The target is the DUF4878 domain-containing protein from Nocardia terpenica.

Target sequence: MIGCSESSEASPTQASQSPAAQVSTSKAISDPKSEEALKRRANDFNTLTVAKNWDGAWAFYSQRCQAKVESADSLKSLAEIAMKGRNQQLDPNGVTVRVTGSSAQVVTVDNDPSAPADAMKPRTWTFIDGQWMFDNC

Starting binder sequence: MEEERVYDFNKRDPEEFIRSLFSYRIDNKSYLRKINEGLKVIGVLVKKIRRGSRSYYDFYLLYSDGTVDRIPIRSPKLAEEIYNNLIQ

Structure prediction before any mutation:
Amino acid sequence: MIGCSESSEASPTQASQSPAAQVSTSKAISDPKSEEALKRRANDFNTLTVAKNWDGAWAFYSQRCQAKVESADSLKSLAEIAMKGRNQQLDPNGVTVRVTGSSAQVVTVDNDPSAPADAMKPRTWTFIDGQWMFDNC
Amino acid sequence: MEEERVYDFNKRDPEEFIRSLFSYRIDNKSYLRKINEGLKVIGVLVKKIRRGSRSYYDFYLLYSDGTVDRIPIRSPKLAEEIYNNLIQ
């Protein structure tokens, strides 16, 4: 496993697992502020919300948004209102990002036929302390 | 112990809560902007906080884009009146 040791050895912060095709992928993995890193973070977040894992999703919230929403239980209550009558179908290949400095707007395609038009409005993410955080509150 | 309640607009008249805000002249510029942009209020989050013999109420509007607005109500008596109307 080549490029893995260098990228993954930001002082043993992660064990690299990258398979053979290592062109620009290694650089994207090592750059946590890249569009690719944001898309990966957004897909991880989307997977948690589709699974209704609000404790996991809560960890993606910026400290600013956590202070505003105040708890994962409040997030669960709000999310249950928002998702009433819906079968969320977030497309992992349908994530579009617009990055401006440390701020980003993220849109994810929702294939739920009952999704309202507002489901496709951009959600705000902010790069904070080395990681893209969900900042849409 | 803090008490937290979420008001589901699908089960209550969301326009009644908004009319209460306007009837007490509680303006919110963010609400007006978001409604003009075509967003909808899809819920109310109410937090009731007990400190000694007094209760305090925080109201939040949940929008269809997942954003939230805090609605500051300076009078504790008015906030309690609005809260009691919501849970009725």
């Amino acid at each position: 496993m080549i490029g893995c040791s260098e990228s993954s050895e930001a002082s043993p912060t992660q064990a690299s697992q990258s398979p053979a095709a290592q062109v620009s992928t290694s650089k994207a993995i090592s750059d946590p502020k890249s569009e690719e890193a944001l898309k990966r973070r957004a897909n991880d977040f989307n997977t948690l919300t589709v699974a209704k894992n609000w404790d996991g999703a809560w960890a993606f919230y910026s400290q600013r948004c956590q202070a505003k929403v105040e708890s994962a239980d409040s997030l669960k209550s709000l999310a249950e209102i928002a998702m009433k009558g819906r079968n969320q179908q977030l497309d992992p290949n349908g994530v579009t990002v617009r990055v401006t400095g440390s701020s980003a707007q993220v849109v994810t395609v929702d294939n739920d036929p009952s999704a309202p038009a507002d489901a496709m409005k951009p959600r705000t993410w902010t790069f904070i302390d080395g990681q893209w955080m969900f900042d849409n509150c | 112990m803090e008490e937290e309640r979420v008001y589901d607009f699908n089960k209550r008249d969301p326009e009644e809560f908004i009319r209460s805000l306007f009837s007490y002249r509680i303006d919110n510029k963010s609400y007006l902007r978001k409604i003009n942009e075509g967003l909808k209020v899809i819920g109310v989050l109410v937090k009731k906080i007990r400190r000694g013999s007094r209760s305090y109420y925080d109201f939040y509007l949940l929008y269809s884009d997942g954003t939230v607005d805090r609605i500051p109500i300076r009078s504790p008596k008015l906030a309690e009146e609005i809260y009691n109307n919501l849970i009725q």

Every structure and outcome here comes from computation, with nothing measured.

## Variant 1: D8N and K47H

Following D8N and K47H, the complex is predicted to be far less stable. In the starting design, our first incumbent, binder D8 forms a salt bridge with target K84. Binder K47 forms one with target E70 and hydrogen-bonds to the backbone of target V69. Asparagine and a mostly uncharged histidine would probably forfeit this charge pairing, but the variant cannot be placed reliably, and we cannot separate the replacements.

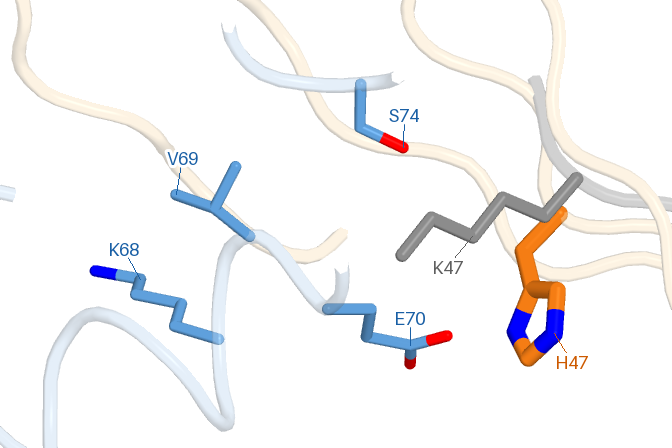
K47H on the earlier pose, with the old side chain gray, the new one orange, and target K68, V69, E70 and S74 blue. Here and below, any dashes link polar atoms that lie close in one sampled model; the text counts only contacts that most of the models share.

## Variant 2: N10E and N85A

For N10E with N85A, predicted affinity improves over the incumbent. Binder loop residue N10 only grazes target K84, and the new glutamate makes no lasting contact. Helix position 85 stays clear of the target before and after. A negative charge near a lysine could help, but the contacts do not explain the gain. We carry both replacements forward.

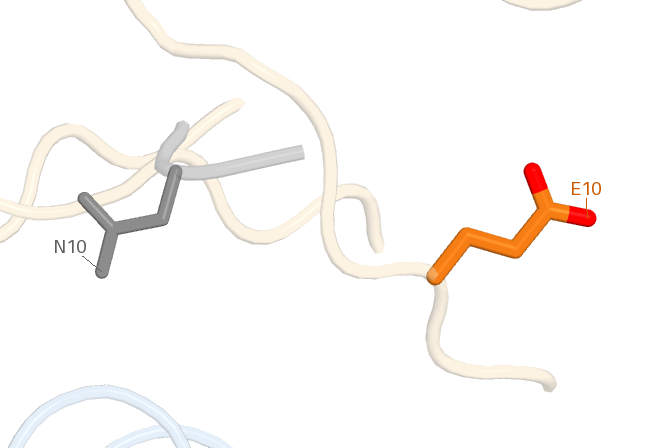
N10E, with the old binder overlaid on the new pose and no target residue near enough to draw.

## Variant 3: F9W

The binder with F9W is predicted to fall far short of the incumbent. Its loop phenylalanine lies against D73, S74 and S77 on a target helix, whereas tryptophan keeps no consistent contact. The larger ring may not fit there. We keep F9.

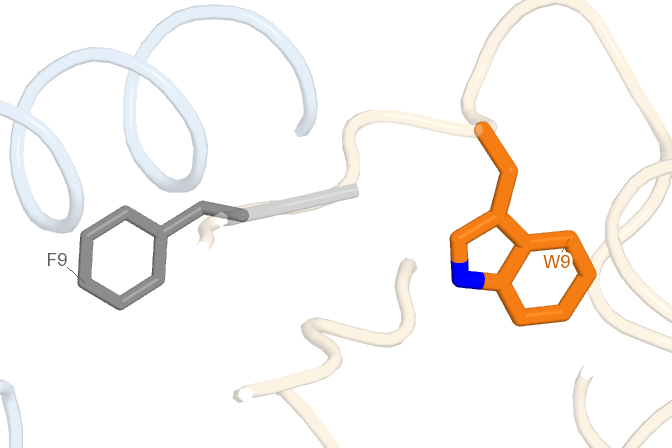
F9W, with the old binder overlaid on the new pose and no target residue in drawing range.

## Variant 4: Y60I

Applied to the incumbent, Y60I favors binding in the model. On the binder's third strand, tyrosine only brushes target K68 and E70, while isoleucine settles against E70. Binder V6 gains contact with target S77, and binder D8 and I42 with target I81, although binder S64 leaves target D118 and binder L45 leaves S77. A compact, branched side chain may let the sheet sit better against the target helix. Y60I joins the incumbent.

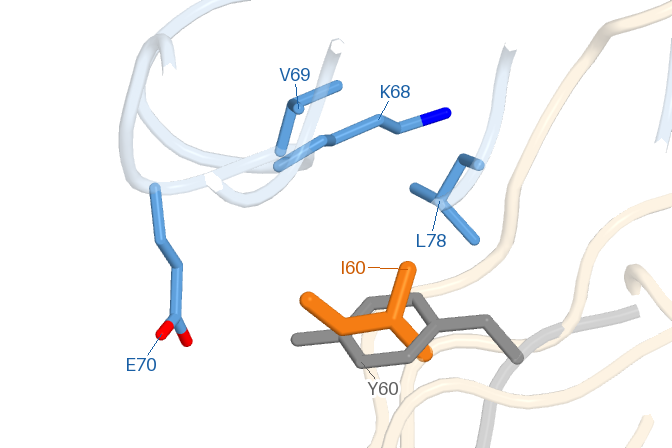
Y60I beside target K68, V69, E70 and L78.

## Variant 5: D65Q

D65Q has essentially no predicted effect on binding. The binder's loop aspartate forms a salt bridge with target K121; glutamine instead touches and hydrogen-bonds to target D118. One polar interaction seems to substitute for another, suggesting that this bridge is dispensable. The incumbent keeps D65.

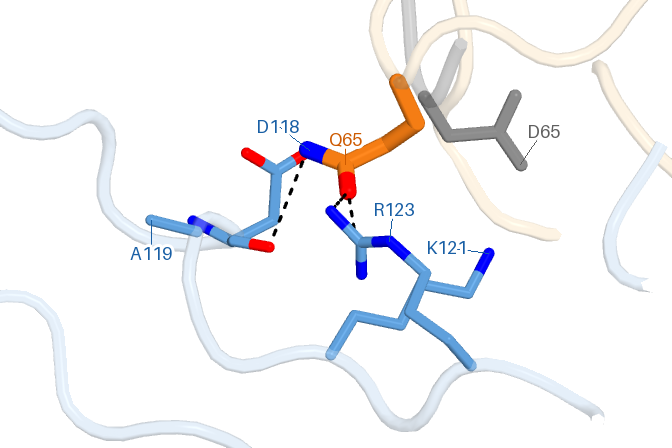
D65Q beside target D118, A119, K121 and R123.

## Variant 6: P76L

With P76L, the modelled complex is less stable. Neither proline nor leucine engages the target from this spot in the binder's third helix, so local contacts offer no explanation. Elsewhere, binder V6 and D8 leave target S77 and I81, and binder E10 loses the salt bridge it now makes with target K84 in the incumbent. The effect may be indirect, through the binder's shape. P76 stays.

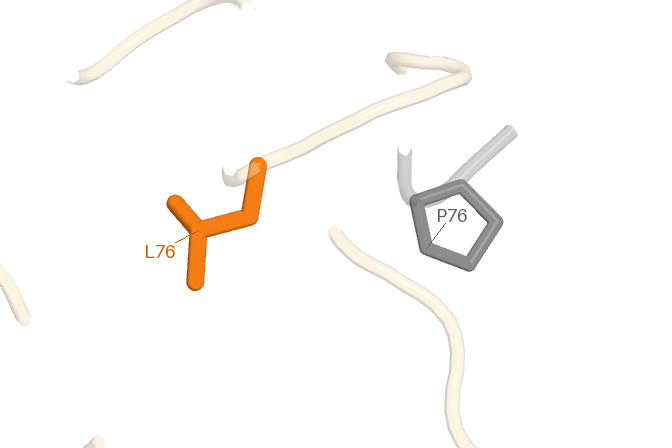
P76L, with the old binder overlaid on the new pose and no target residue close enough to show.

## Variant 7: D58T

For D58T, expected affinity declines from the incumbent. Binder D58, on the third strand, sits near target E70, so removing its negative charge looks attractive. Yet threonine scarcely reaches E70, binder D8 and I42 lose target I81, and binder D65 loses its bridge to target K121. The aspartate may help position its neighbors in a way that outweighs the repulsion. We retain it.

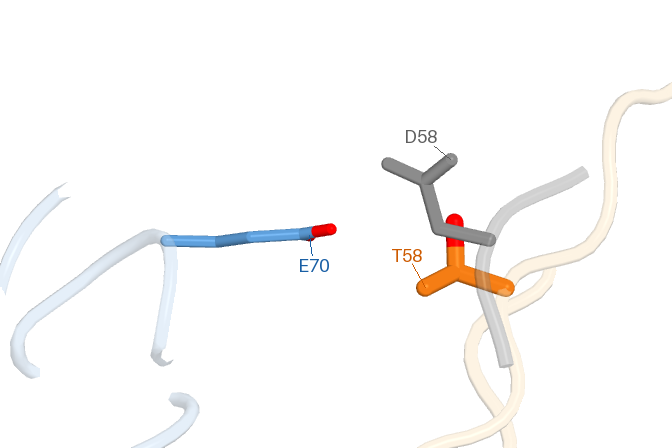
D58T beside target E70.

## Variant 8: I42M and D58I

The binder with I42M and D58I is predicted to underperform the incumbent. On its second strand, I42 rests against target I81, while methionine meets A82 instead. Binder I58 makes only glancing contact with target E70, and binder D8 and L62 also lose target I81. Looser packing around I81 could explain the decline, but we cannot assign it to either replacement, and neither is kept.

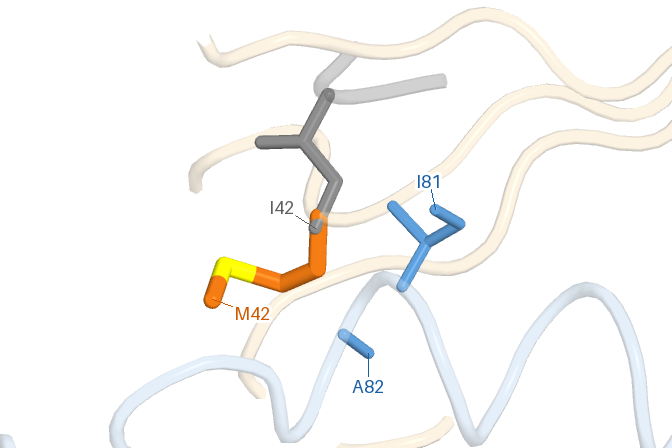
I42M beside target I81 and A82.

## Variant 9: I60N and R70Y

Together, I60N and R70Y strongly disfavor binding in the prediction. In the incumbent, binder I60 leans on target E70, while binder R70 touches target K68 and forms a salt bridge with E70. The variant has no dependable placement, so its contacts are unknown. Polar asparagine may pack poorly, or tyrosine may be awkward here. We discard both.

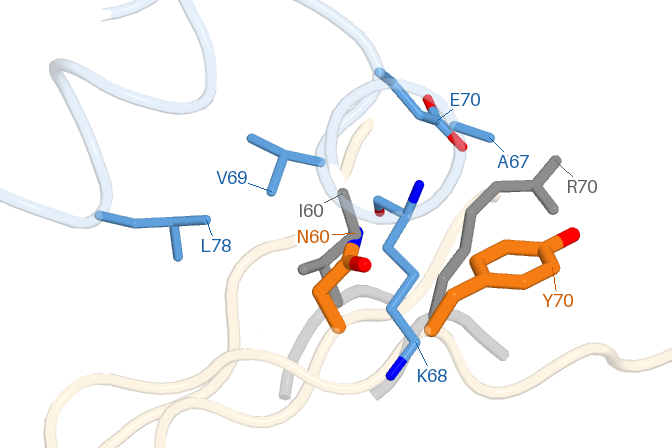
I60N and R70Y on the earlier pose, with target A67, K68, V69, E70 and L78.

## Variant 10: R70L

R70L is computed to be favorable for binding. On the binder's fourth strand, leucine gives up arginine's salt bridge with target E70 but keeps the contact with target K68, and binder I60 gains target V69. Lysine has a long nonpolar stem that leucine can cover without bringing another positive charge close, which may explain the gain. Losing this bridge alone is therefore unlikely to explain the previous variant. R70L enters the incumbent.

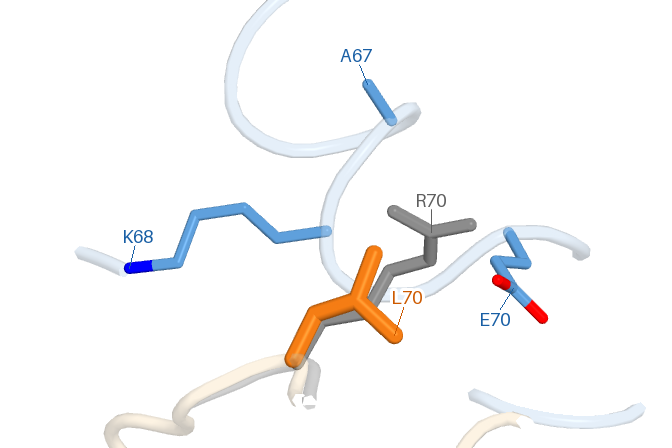
R70L beside target A67, K68 and E70.

## Variant 11: V6I and K47E

After V6I and K47E, the complex is predicted to be much less stable. Binder V6 fits against target S77 and I81, and binder K47 pairs with target E70 and hydrogen-bonds to S74. No trustworthy arrangement emerges for the variant. Reversing the charge beside E70 is the likelier cause, though the extra bulk at position 6 is not tested alone. Neither is adopted.

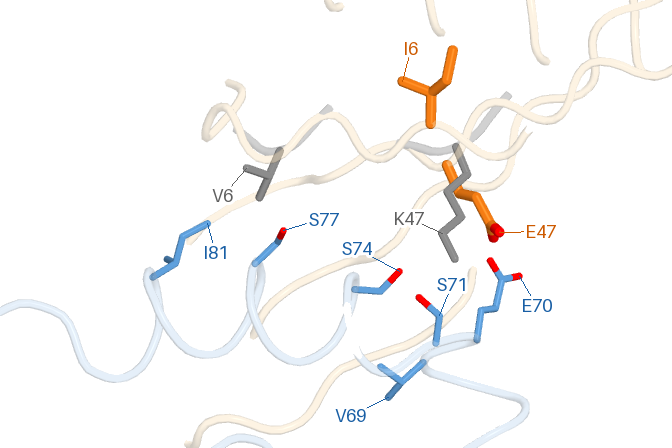
K47E and V6I on the earlier pose, with target V69, E70, S71, S74, S77 and I81.

## Variant 12: E10V and D65M

With E10V and D65M, predicted affinity drops far below the incumbent's. Binder V10 loses glutamate's bridge to target K84, and binder D8 loses its bridge there too. Binder M65 trades the bridge to target K121 for packing against D118, K121 and R123, plus backbone hydrogen bonds to R123 and N136. Since position 65 tolerated glutamine, suspicion falls on the losses at K84, though methionine could contribute. The incumbent stands.

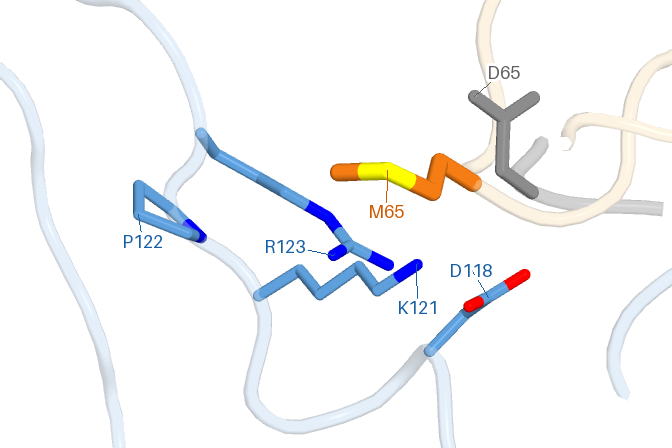
D65M beside target D118, K121, P122 and R123.

## Variant 13: D58T

The binder with D58T, now alongside L70, is expected to bind far more weakly than the incumbent. Like the aspartate, threonine touches target E70, and this time it adds a hydrogen bond. But binder D8 and I42 again lose target I81, and binder I60 loses target V69. An appealing local bond apparently cannot make up for the wider shift. D58 stays.

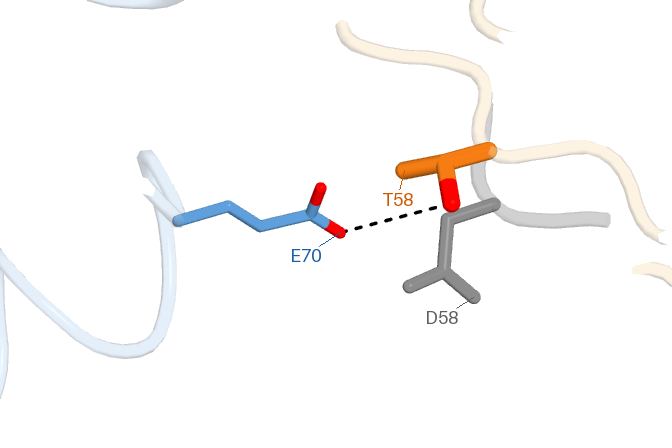
D58T next to target E70.

## Variant 14: E4Q

Applied to the incumbent, E4Q is predicted to hurt binding greatly. From the binder's first strand, glutamate hydrogen-bonds to target S74 and S77, while glutamine holds no stable contact. Binder V6 and D8 also lose target I81, and D8 loses its bridge to K84. A charged carboxylate accepts hydrogen bonds more strongly than an amide, and may anchor the whole strand. We keep E4.

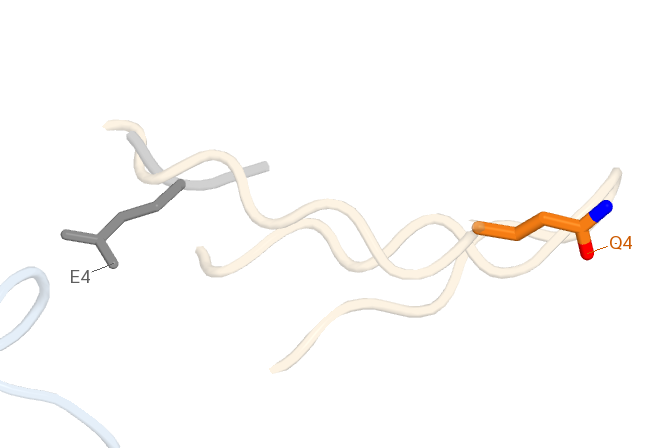
E4Q, with the old binder overlaid on the new pose and no target residue near enough to appear.

## Variant 15: D8M

D8M is strongly unfavorable for predicted binding. Methionine preserves binder D8's contact with target I81 but cannot form its salt bridge with K84. Binder E4 also loses its hydrogen bond to target S74. This first-strand position seems to need charge as well as packing, consistent with the variant containing D8N. Aspartate remains.

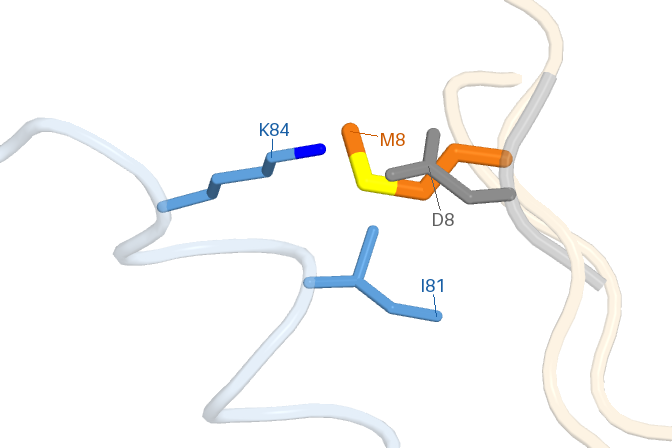
D8M beside target I81 and K84.

## Variant 16: K47Q and L62F

Following K47Q and L62F, the computed complex is far less stable. Glutamine cannot reproduce binder K47's salt bridge with target E70. Phenylalanine may crowd the space where binder L62 nestles against target L78, I81 and A82. The model gives no reliable placement, so either could be responsible, and neither is retained.

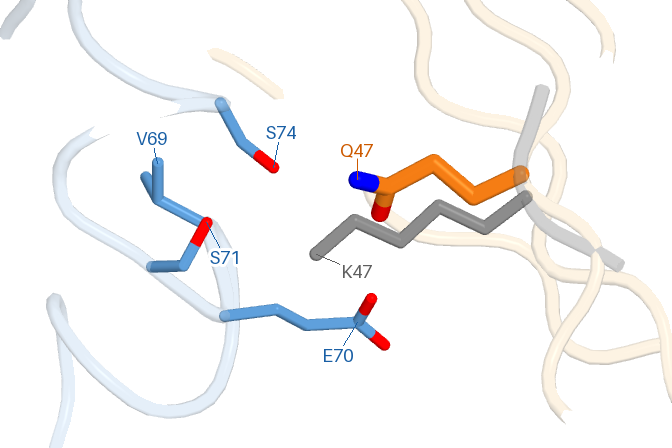
K47Q on the earlier pose, with target V69, E70, S71 and S74.

## What the target wants

The best design overall is variant 10, carrying N10E, Y60I, R70L and N85A. It is predicted to bind far better than the start, with a confidently modelled interface.

Final binder sequence: MEEERVYDFEKRDPEEFIRSLFSYRIDNKSYLRKINEGLKVIGVLVKKIRRGSRSYYDFILLYSDGTVDLIPIRSPKLAEEIYNALIQ

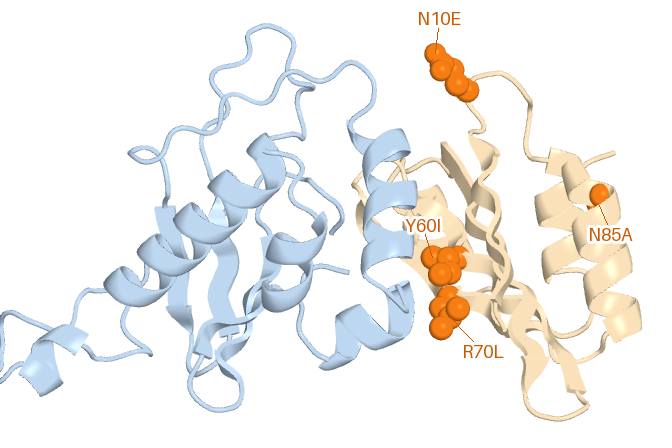
The final complex, with the target pale blue, the binder pale orange, and side chains that differ from the start as orange spheres.

The predictions favor a binder sheet that covers the target's helical surface with aliphatic side chains. Binder V6, I42, L45 and L62 cover the patch around target L78 and I81. Binder I60 meets target V69 and E70, and binder L70 lies along target K68, with each preferred over the larger original residue.

Around that packing, the predictions favor well-placed charges: binder E4 for target S74 and S77, binder D8 and probably E10 for target K84, and binder K47 for target E70. The cases for E10 and K47 rest on paired replacements. Binder position 65 accepts either aspartate or glutamine.

They argue against neutralizing binder E4 or D8, enlarging F9 to tryptophan, or putting leucine at P76. They also favor keeping binder D58, despite its like-charged neighbor. Above all, avoid disturbing the packing around target I81, which erodes in many of the variants predicted to bind more weakly.